Minibinder variants against a Prevotellaceae NTPase domain-containing protein

The target was a bacterial DNA polymerase III alpha subunit NTPase domain-containing protein from Prevotellaceae.

Target sequence, possibly a single domain: MERTKRRKAELAKRTKDESLQFQVEWGIHNLGLELTDEMRTRIDDELRLLLNLGLADNLLTLKAIVDGARQDLEAVPEPFKGNLAGSIVAYCLGITTGNPLEKNLLKPVDEYALPLQLTLYYDNAVRNRVVDWIKAHGYQEVKTRLSQPILKMDKMVVEFKRVVK

Starting minibinder: MSREERERDERQARRLLKLAREMISRFIRDPEEKRELRRELREIIEAGGGDDLEAVKRFMGKVQWKVNIQ

Predicted starting complex, target first:
């Protein structure tokens, strides 16, 4: 690989990492969060972990999907499960809607094998529209043996399930 | 709305505007799109929208989305 091409790839990755950090900071302000020192430390530690795992691009892609479905379809995922369910970073990005630092919420994100697993639940009336939206915007769907719609990314697998009554 | 709530919203709006400006400068790659977003940001500020927290949140959401899909 030419030296210039390698330099461009390194800059692009660093730019994605920096963009994630900025969007988390934006999320803190957008949510109106007033952070204690402990909360700030937890956000910083989790963000460092996610950046070290190389997850910035996958997280920003997932944020774009969740934000796009919310904007275009008024579709909000709840409840959710998986590795990011307890993530304060995911909450700050708007991927999840519950503050994980509230009492008896999910544990913080601290241990993973890649790829990460996440399940997003949508109301029965909208789940198929979200999947169609994802396809229309160029994201690939890989179906499981049980016909469950999933999105497979480099470091993350996201399932899209219907809320069961 | 109380005076304290309004002042908090104005501080939040100013912080979000600063972040939006920085995101446009640092993360929007297409020069034409960067100019367009800067123009829109200026228009929001000139119309007094810099004190309108919801308008600022909507604009910042647009900037983030464009960064994430490029």
């Amino acid at each position: 690989m030419e030296r210039t091409k390698r330099r461009k790839a390194e800059l692009a990755k660093r730019t994605k990492d920096e963009s994630l950090q900025f969007q988390v900071e934006w999320g803190i302000h957008n949510l109106g969060l007033e952070l204690t020192d402990e909360m700030r430390t937890r956000i910083d530690d989790e963000l460092r972990l996610l950046l070290n795992l190389g997850l910035a691009d996958n997280l920003l892609t997932l944020k774009a999907i969740v934000d796009g479905a919310r904007q275009d379809l008024e579709a909000v995922p709840e409840p959710f499960k998986g590795n990011l369910a307890g993530s304060i970073v995911a909450y700050c990005l708007g991927i999840t809607t519950g503050n994980p630092l509230e009492k008896n919420l999910l544990k913080p994100v601290d241990e993973y094998a890649l790829p990460l697993q996440l399940t997003l639940y949508y109301d029965n009336a909208v789940r198929n529209r979200v999947v169609d939206w994802i396809k229309a915007h160029g994201y690939q769907e890989v179906k499981t043996r049980l016909s469950q719609p999933i999105l497979k990314m480099d470091k993350m697998v996201v399932e899209f399930k219907r809320v069961v009554k | 709305m109380s005076r304290e709530e309004r002042e908090r919203d104005e501080r939040q709006a100013r912080r979000l505007l600063k972040l939006a400006r920085e995101m446009i400068s640092r993360f929007i790659r297409d020069p034409e799109e960067k100019r367009e977003l800067r123009r829109e940001l200026r228009e929001i500020i000139e119309a007094g929208g810099g004190d309108d927290l919801e308008a600022v949140k909507r604009f910042m959401g647009k900037v983030q989305w464009k960064v994430n899909i490029q």

Nothing was tested at the bench; all structures and effects on binding are model predictions.

1. R15S. In the starting design, R15 on the binder's first helix lay against target H29. The calculation had no clear preference between the two designs, so the start remained the running best. Serine still touched H29, suggesting that this contact did not need arginine's length or charge.

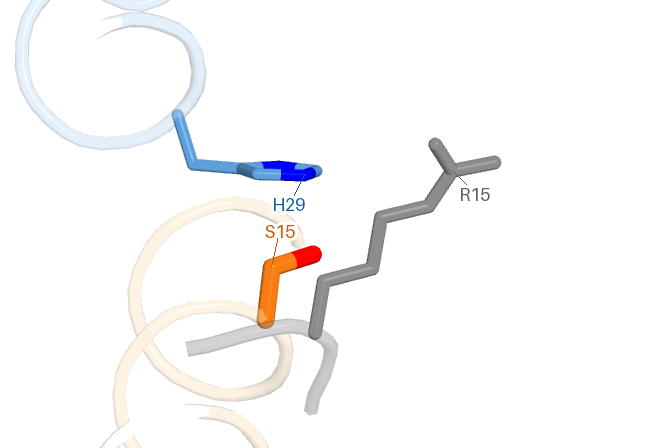
R15S beside target H29, with the old side chain in gray, the new one in orange and the target residue in blue. Dashes in these pictures mark polar contacts in a single prediction; the text follows the consensus of the predictions, so the two can differ.

2. F27H. Binder F27, further along helix 1, packed against target T15, E18, S19 and F22. The mutant was strongly disfavored by the calculation. It could not be placed reliably on the target; histidine's smaller, more polar ring was probably a poor substitute for the phenyl group.

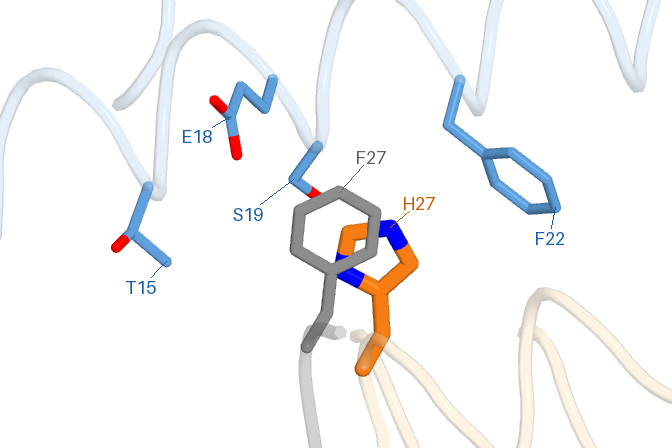
F27H among target T15, E18, S19 and F22.

3. Q12I. On helix 1, binder Q12 hydrogen-bonded to the backbone of target H29 and N30 and rested against H29. The calculation was about neutral, and the change was not kept. Isoleucine only grazed target H29 and G32, so the hydrogen bonds seemed dispensable in this background.

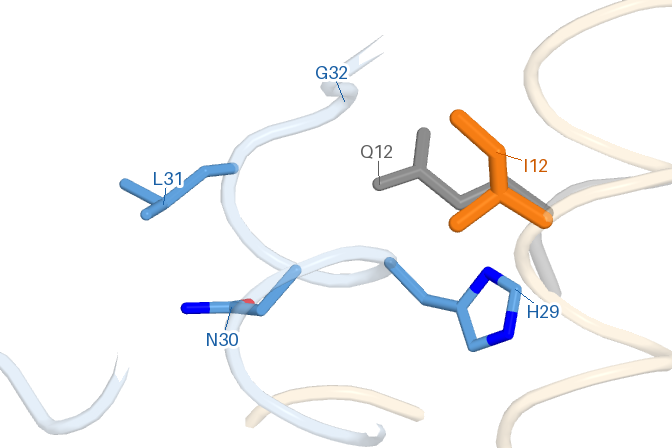
Q12I with target H29, N30, L31 and G32.

4. G61N. G61, on the binder's third helix, made only glancing contact with target W26. The calculation disfavored the mutant. Its binding geometry was uncertain, but there may have been too little room for a side chain near the tryptophan.

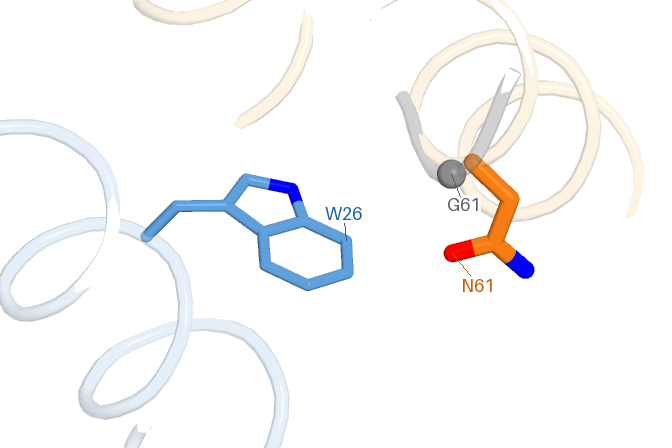
G61N next to target W26.

5. F27Y. This change added a hydroxyl to the binder ring that sat against target T15, E18, S19 and F22. Tyrosine was heavily disfavored. No dependable model of the complex emerged; plausibly the site could not accommodate a polar group at the ring's tip.

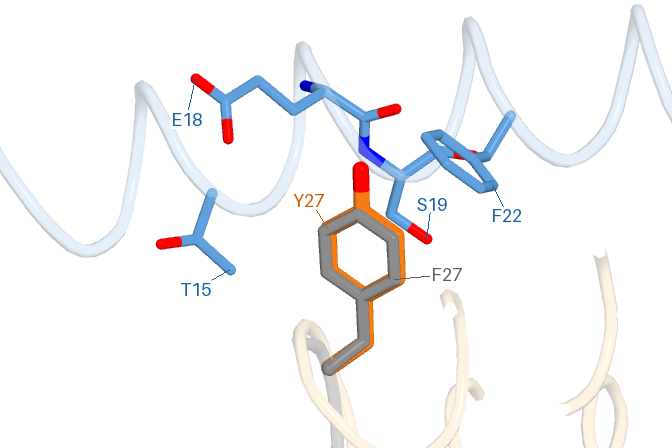
F27Y laid onto the earlier design's pose, with target T15, E18, S19 and F22.

6. R15V. Valine replaced the binder arginine that leaned on target H29. The calculation strongly favored this mutant, which became the running best. V15 kept the contact with H29, while binder L19 lost its own. A compact nonpolar group may suit the histidine ring better than arginine or serine, but all three touched it, and the contacts alone did not explain so large a gain.

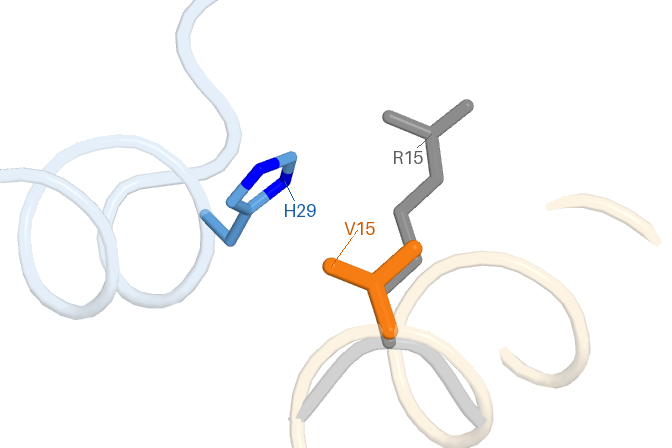
R15V beside target H29.

7. Q12L. With V15 in place, binder Q12 still hydrogen-bonded to the backbone of target H29 and N30. Leucine was disfavored by a wide margin. It lay against H29 without those bonds, and binder L16, L19 and R26 lost their packing against target H29, E25 and F22, respectively. Since isoleucine had been tolerated earlier, this wider loosening or the new background may have mattered more than the hydrogen bonds alone.

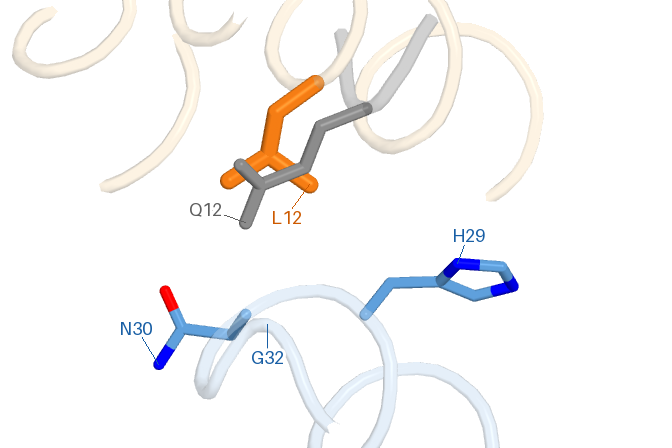
Q12L with target H29, N30 and G32.

8. F27T. A small, branched residue replaced the binder ring that spanned target T15, E18, S19 and F22. The calculation strongly disfavored it. Threonine reached only E18 and S19. On helix 3, K57 rearranged its contacts, and Q64 and W65 came away from target W26 and W133, respectively. Threonine was probably too short to cover the patch.

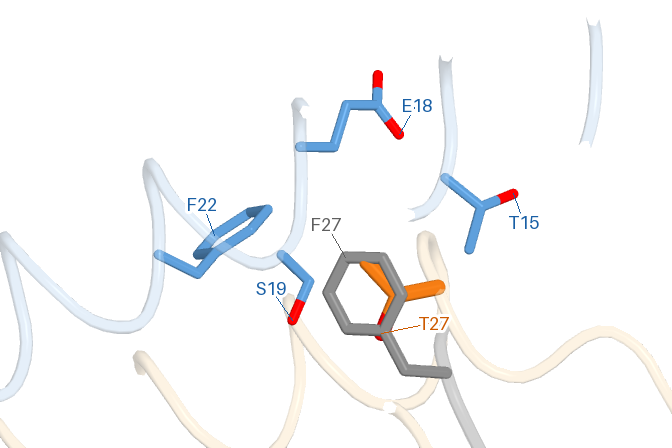
F27T among target T15, E18, S19 and F22.

9. K57L. Binder K57, on helix 3, lay along target N30 and hydrogen-bonded to its backbone. Against the running best, the mutant was sharply disfavored. Its position on the target was unresolved. Leucine's side chain cannot donate a hydrogen bond, which may have cost the helix an anchor.

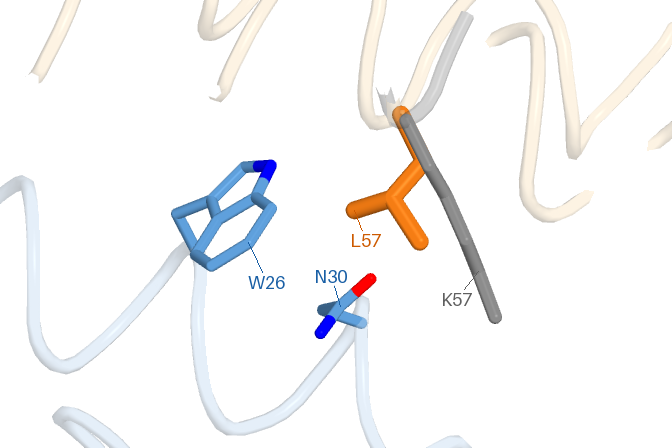
K57L laid onto the earlier design's pose, with target W26 and N30.

10. M23N. On helix 1, binder M23 nestled against target F22 and Q23. Asparagine was strongly disfavored by the calculation. The model gave no trustworthy placement; a short amide would likely supply little of the nonpolar surface that methionine offered to F22.

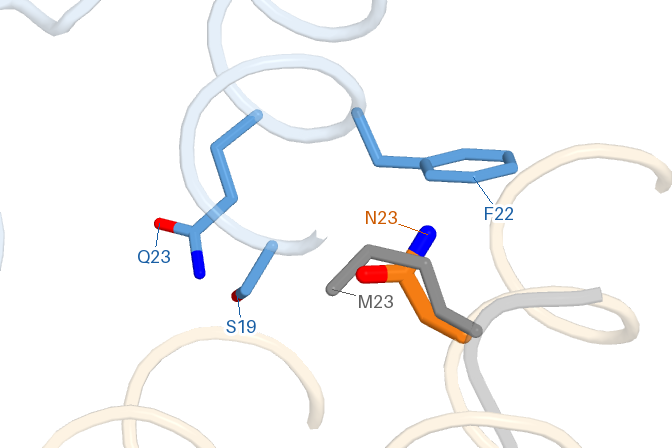
M23N with target S19, F22 and Q23.

11. F27S. Serine took the place of the binder phenylalanine contacting target T15, E18, S19 and F22. The calculation heavily disfavored the change. The complex could not be modelled with confidence. Together with histidine, tyrosine and threonine, serine pointed to a need for a large side chain with no polar group here.

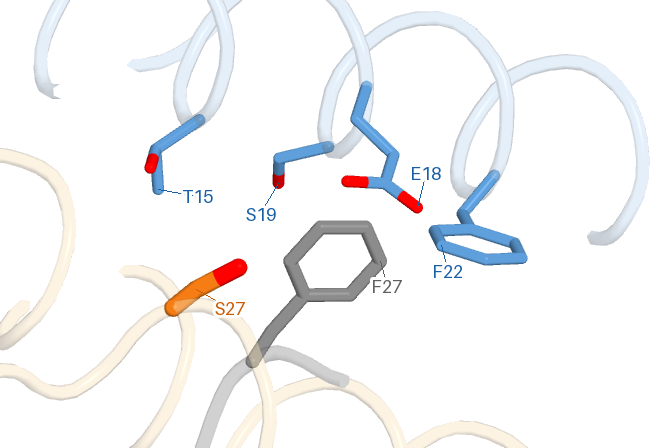
F27S among target T15, E18, S19 and F22.

12. M60R. Binder M60, on helix 3, rested on target W26. This mutant was disfavored by a large margin. No reliable arrangement was found, perhaps because a long, charged side chain was hard to bury beside the tryptophan and near the like charge of target K63.

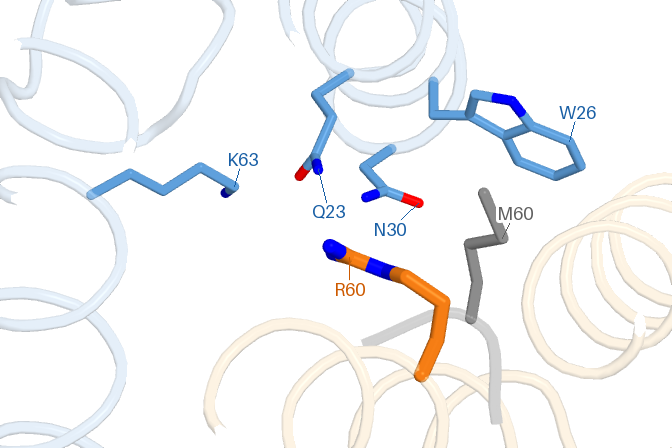
M60R with target Q23, W26, N30 and K63.

13. M60S. The same binder methionine, against target W26, was shortened to serine. Strongly favored by the calculation, the change joined R15V in the running best. S60 both touched W26 and hydrogen-bonded to it. Binder L16 gained contact with target N30, and binder M23 with W26. Binder K57 traded its packing and backbone bond at N30 for a side-chain bond, and binder W65 left target W133. The small hydroxyl-bearing residue probably gave W26 a polar partner while letting helix 1 settle around it.

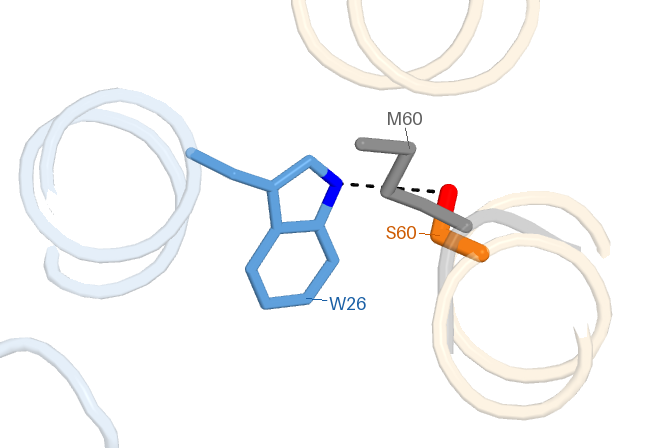
M60S next to target W26.

14. L16F. Binder L16, on helix 1, now fitted against target W26, H29 and N30. The calculation strongly disfavored phenylalanine. The ring touched the same residues, and binder R26 regained a salt bridge with target E18. However, binder Q12 lost its bond to the N30 backbone, and binder L19 and M23 parted from target E25 and W26, respectively. The extra bulk may have propped the interface open.

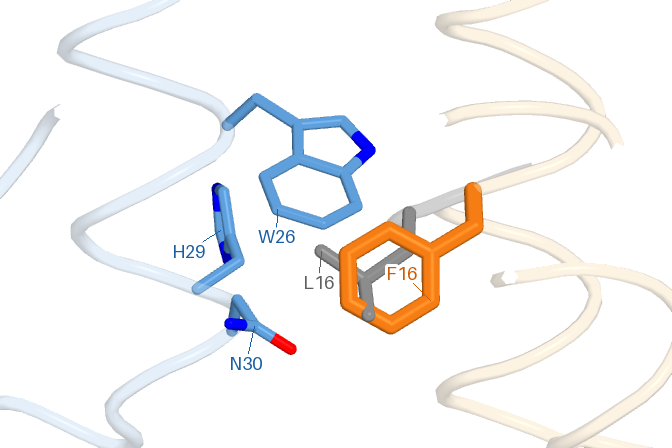
L16F with target W26, H29 and N30.

15. S60F. Binder S60 sat against target W26 and shared a hydrogen bond with it. The mutant was heavily disfavored. Its docking was uncertain, but phenylalanine cannot make that bond and probably crowded W26, consistent with serine also faring better than methionine and arginine.

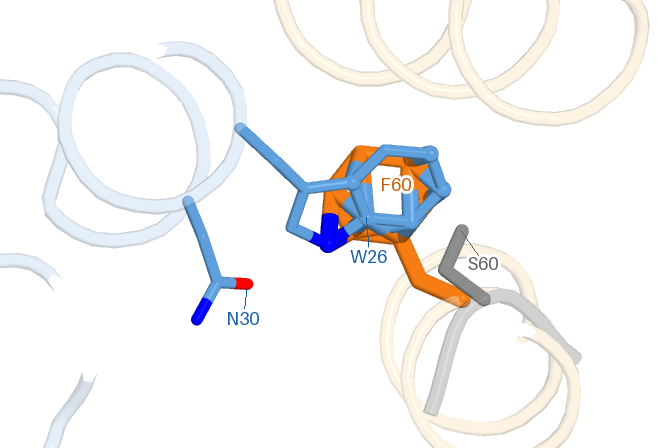
S60F beside target W26 and N30.

16. L16E. This change put a charge on the binder where leucine had met target W26, H29 and N30. It was disfavored by the calculation. Glutamate hydrogen-bonded to W26 and N30 but packed only against W26. Binder Q12 lost its bonds to the target backbone, and binder L19 lost contact with target E25. The new bonds apparently did not repay those losses and the cost of partly burying a carboxylate.

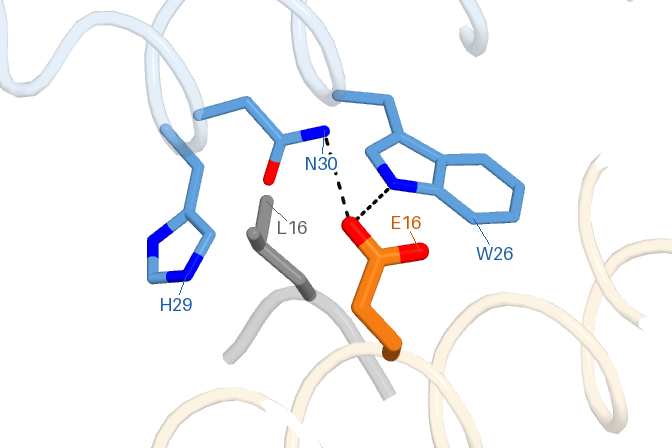
L16E with target W26, H29 and N30.

17. Q64V. On helix 3, binder Q64 contacted target Q23, W26 and K63, with a hydrogen bond to K63. The calculation favored valine, and the running best became R15V/M60S/Q64V. V64 kept Q23 and W26 but gave up K63. Binder R8 formed a salt bridge with target E34, binder W65 reached target D67, and binder K57 returned its bond to the backbone of target N30. Binder Q12 lost its bond to N30, and binder N68 its contact with target L60. A compact nonpolar residue may fit better beside W26, though the shifts elsewhere could also have contributed.

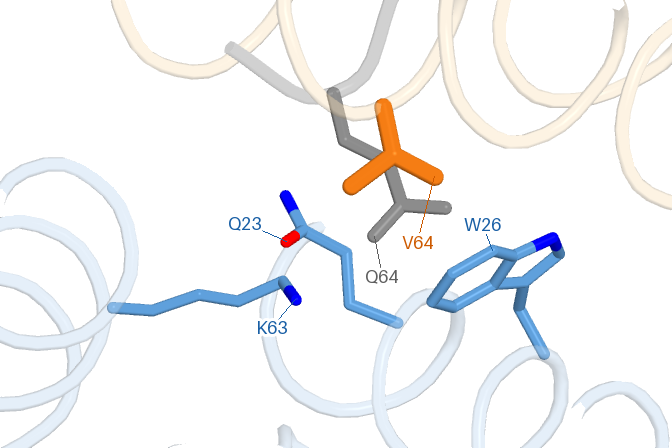
Q64V with target Q23, W26 and K63.

18. W65F. Binder W65, on helix 3, spread over target A64, D67, G68, Q71 and W133. The calculation was essentially indifferent, and tryptophan was retained. Phenylalanine kept all these contacts except A64, suggesting that a smaller aromatic ring was enough.

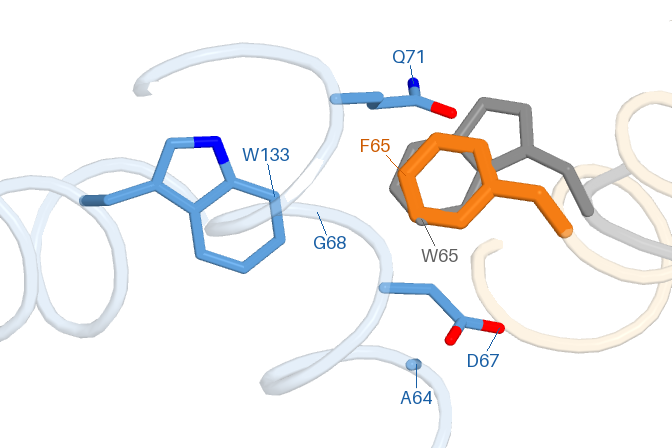
W65F among target A64, D67, G68, Q71 and W133.

The best design overall was R15V/M60S/Q64V, strongly favored over the start and with a confidently predicted interface.

Its sequence: MSREERERDERQARVLLKLAREMISRFIRDPEEKRELRRELREIIEAGGGDDLEAVKRFSGKVVWKVNIQ

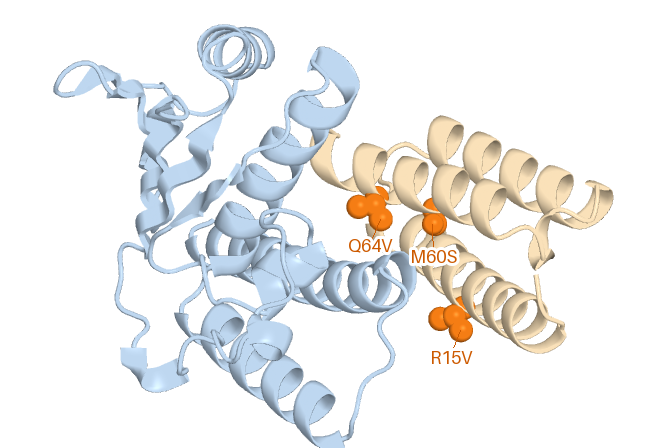
The final complex, with the target in pale blue, the binder in pale orange and the side chains that differ from the start as orange spheres.

The predictions favored a binder that covered target F22, W26 and H29 with closely fitting, mostly nonpolar side chains. On binder helix 1, that meant valine at 15, leucine at 16, methionine at 23 and phenylalanine at 27, supported by L19, which was never varied. On helix 3, they favored small residues around target W26: a hydrogen-bonding serine at 60, glycine at 61 and valine at 64. Lysine at 57 provided a polar link to target N30, and either tryptophan or phenylalanine served at 65.

The binder changes to avoid, by the same predictions, were polar replacements at 23 or 27, an aromatic ring or negative charge at 16, bulk at 60, asparagine at 61, and leucine at 57 or, with V15 present, at 12.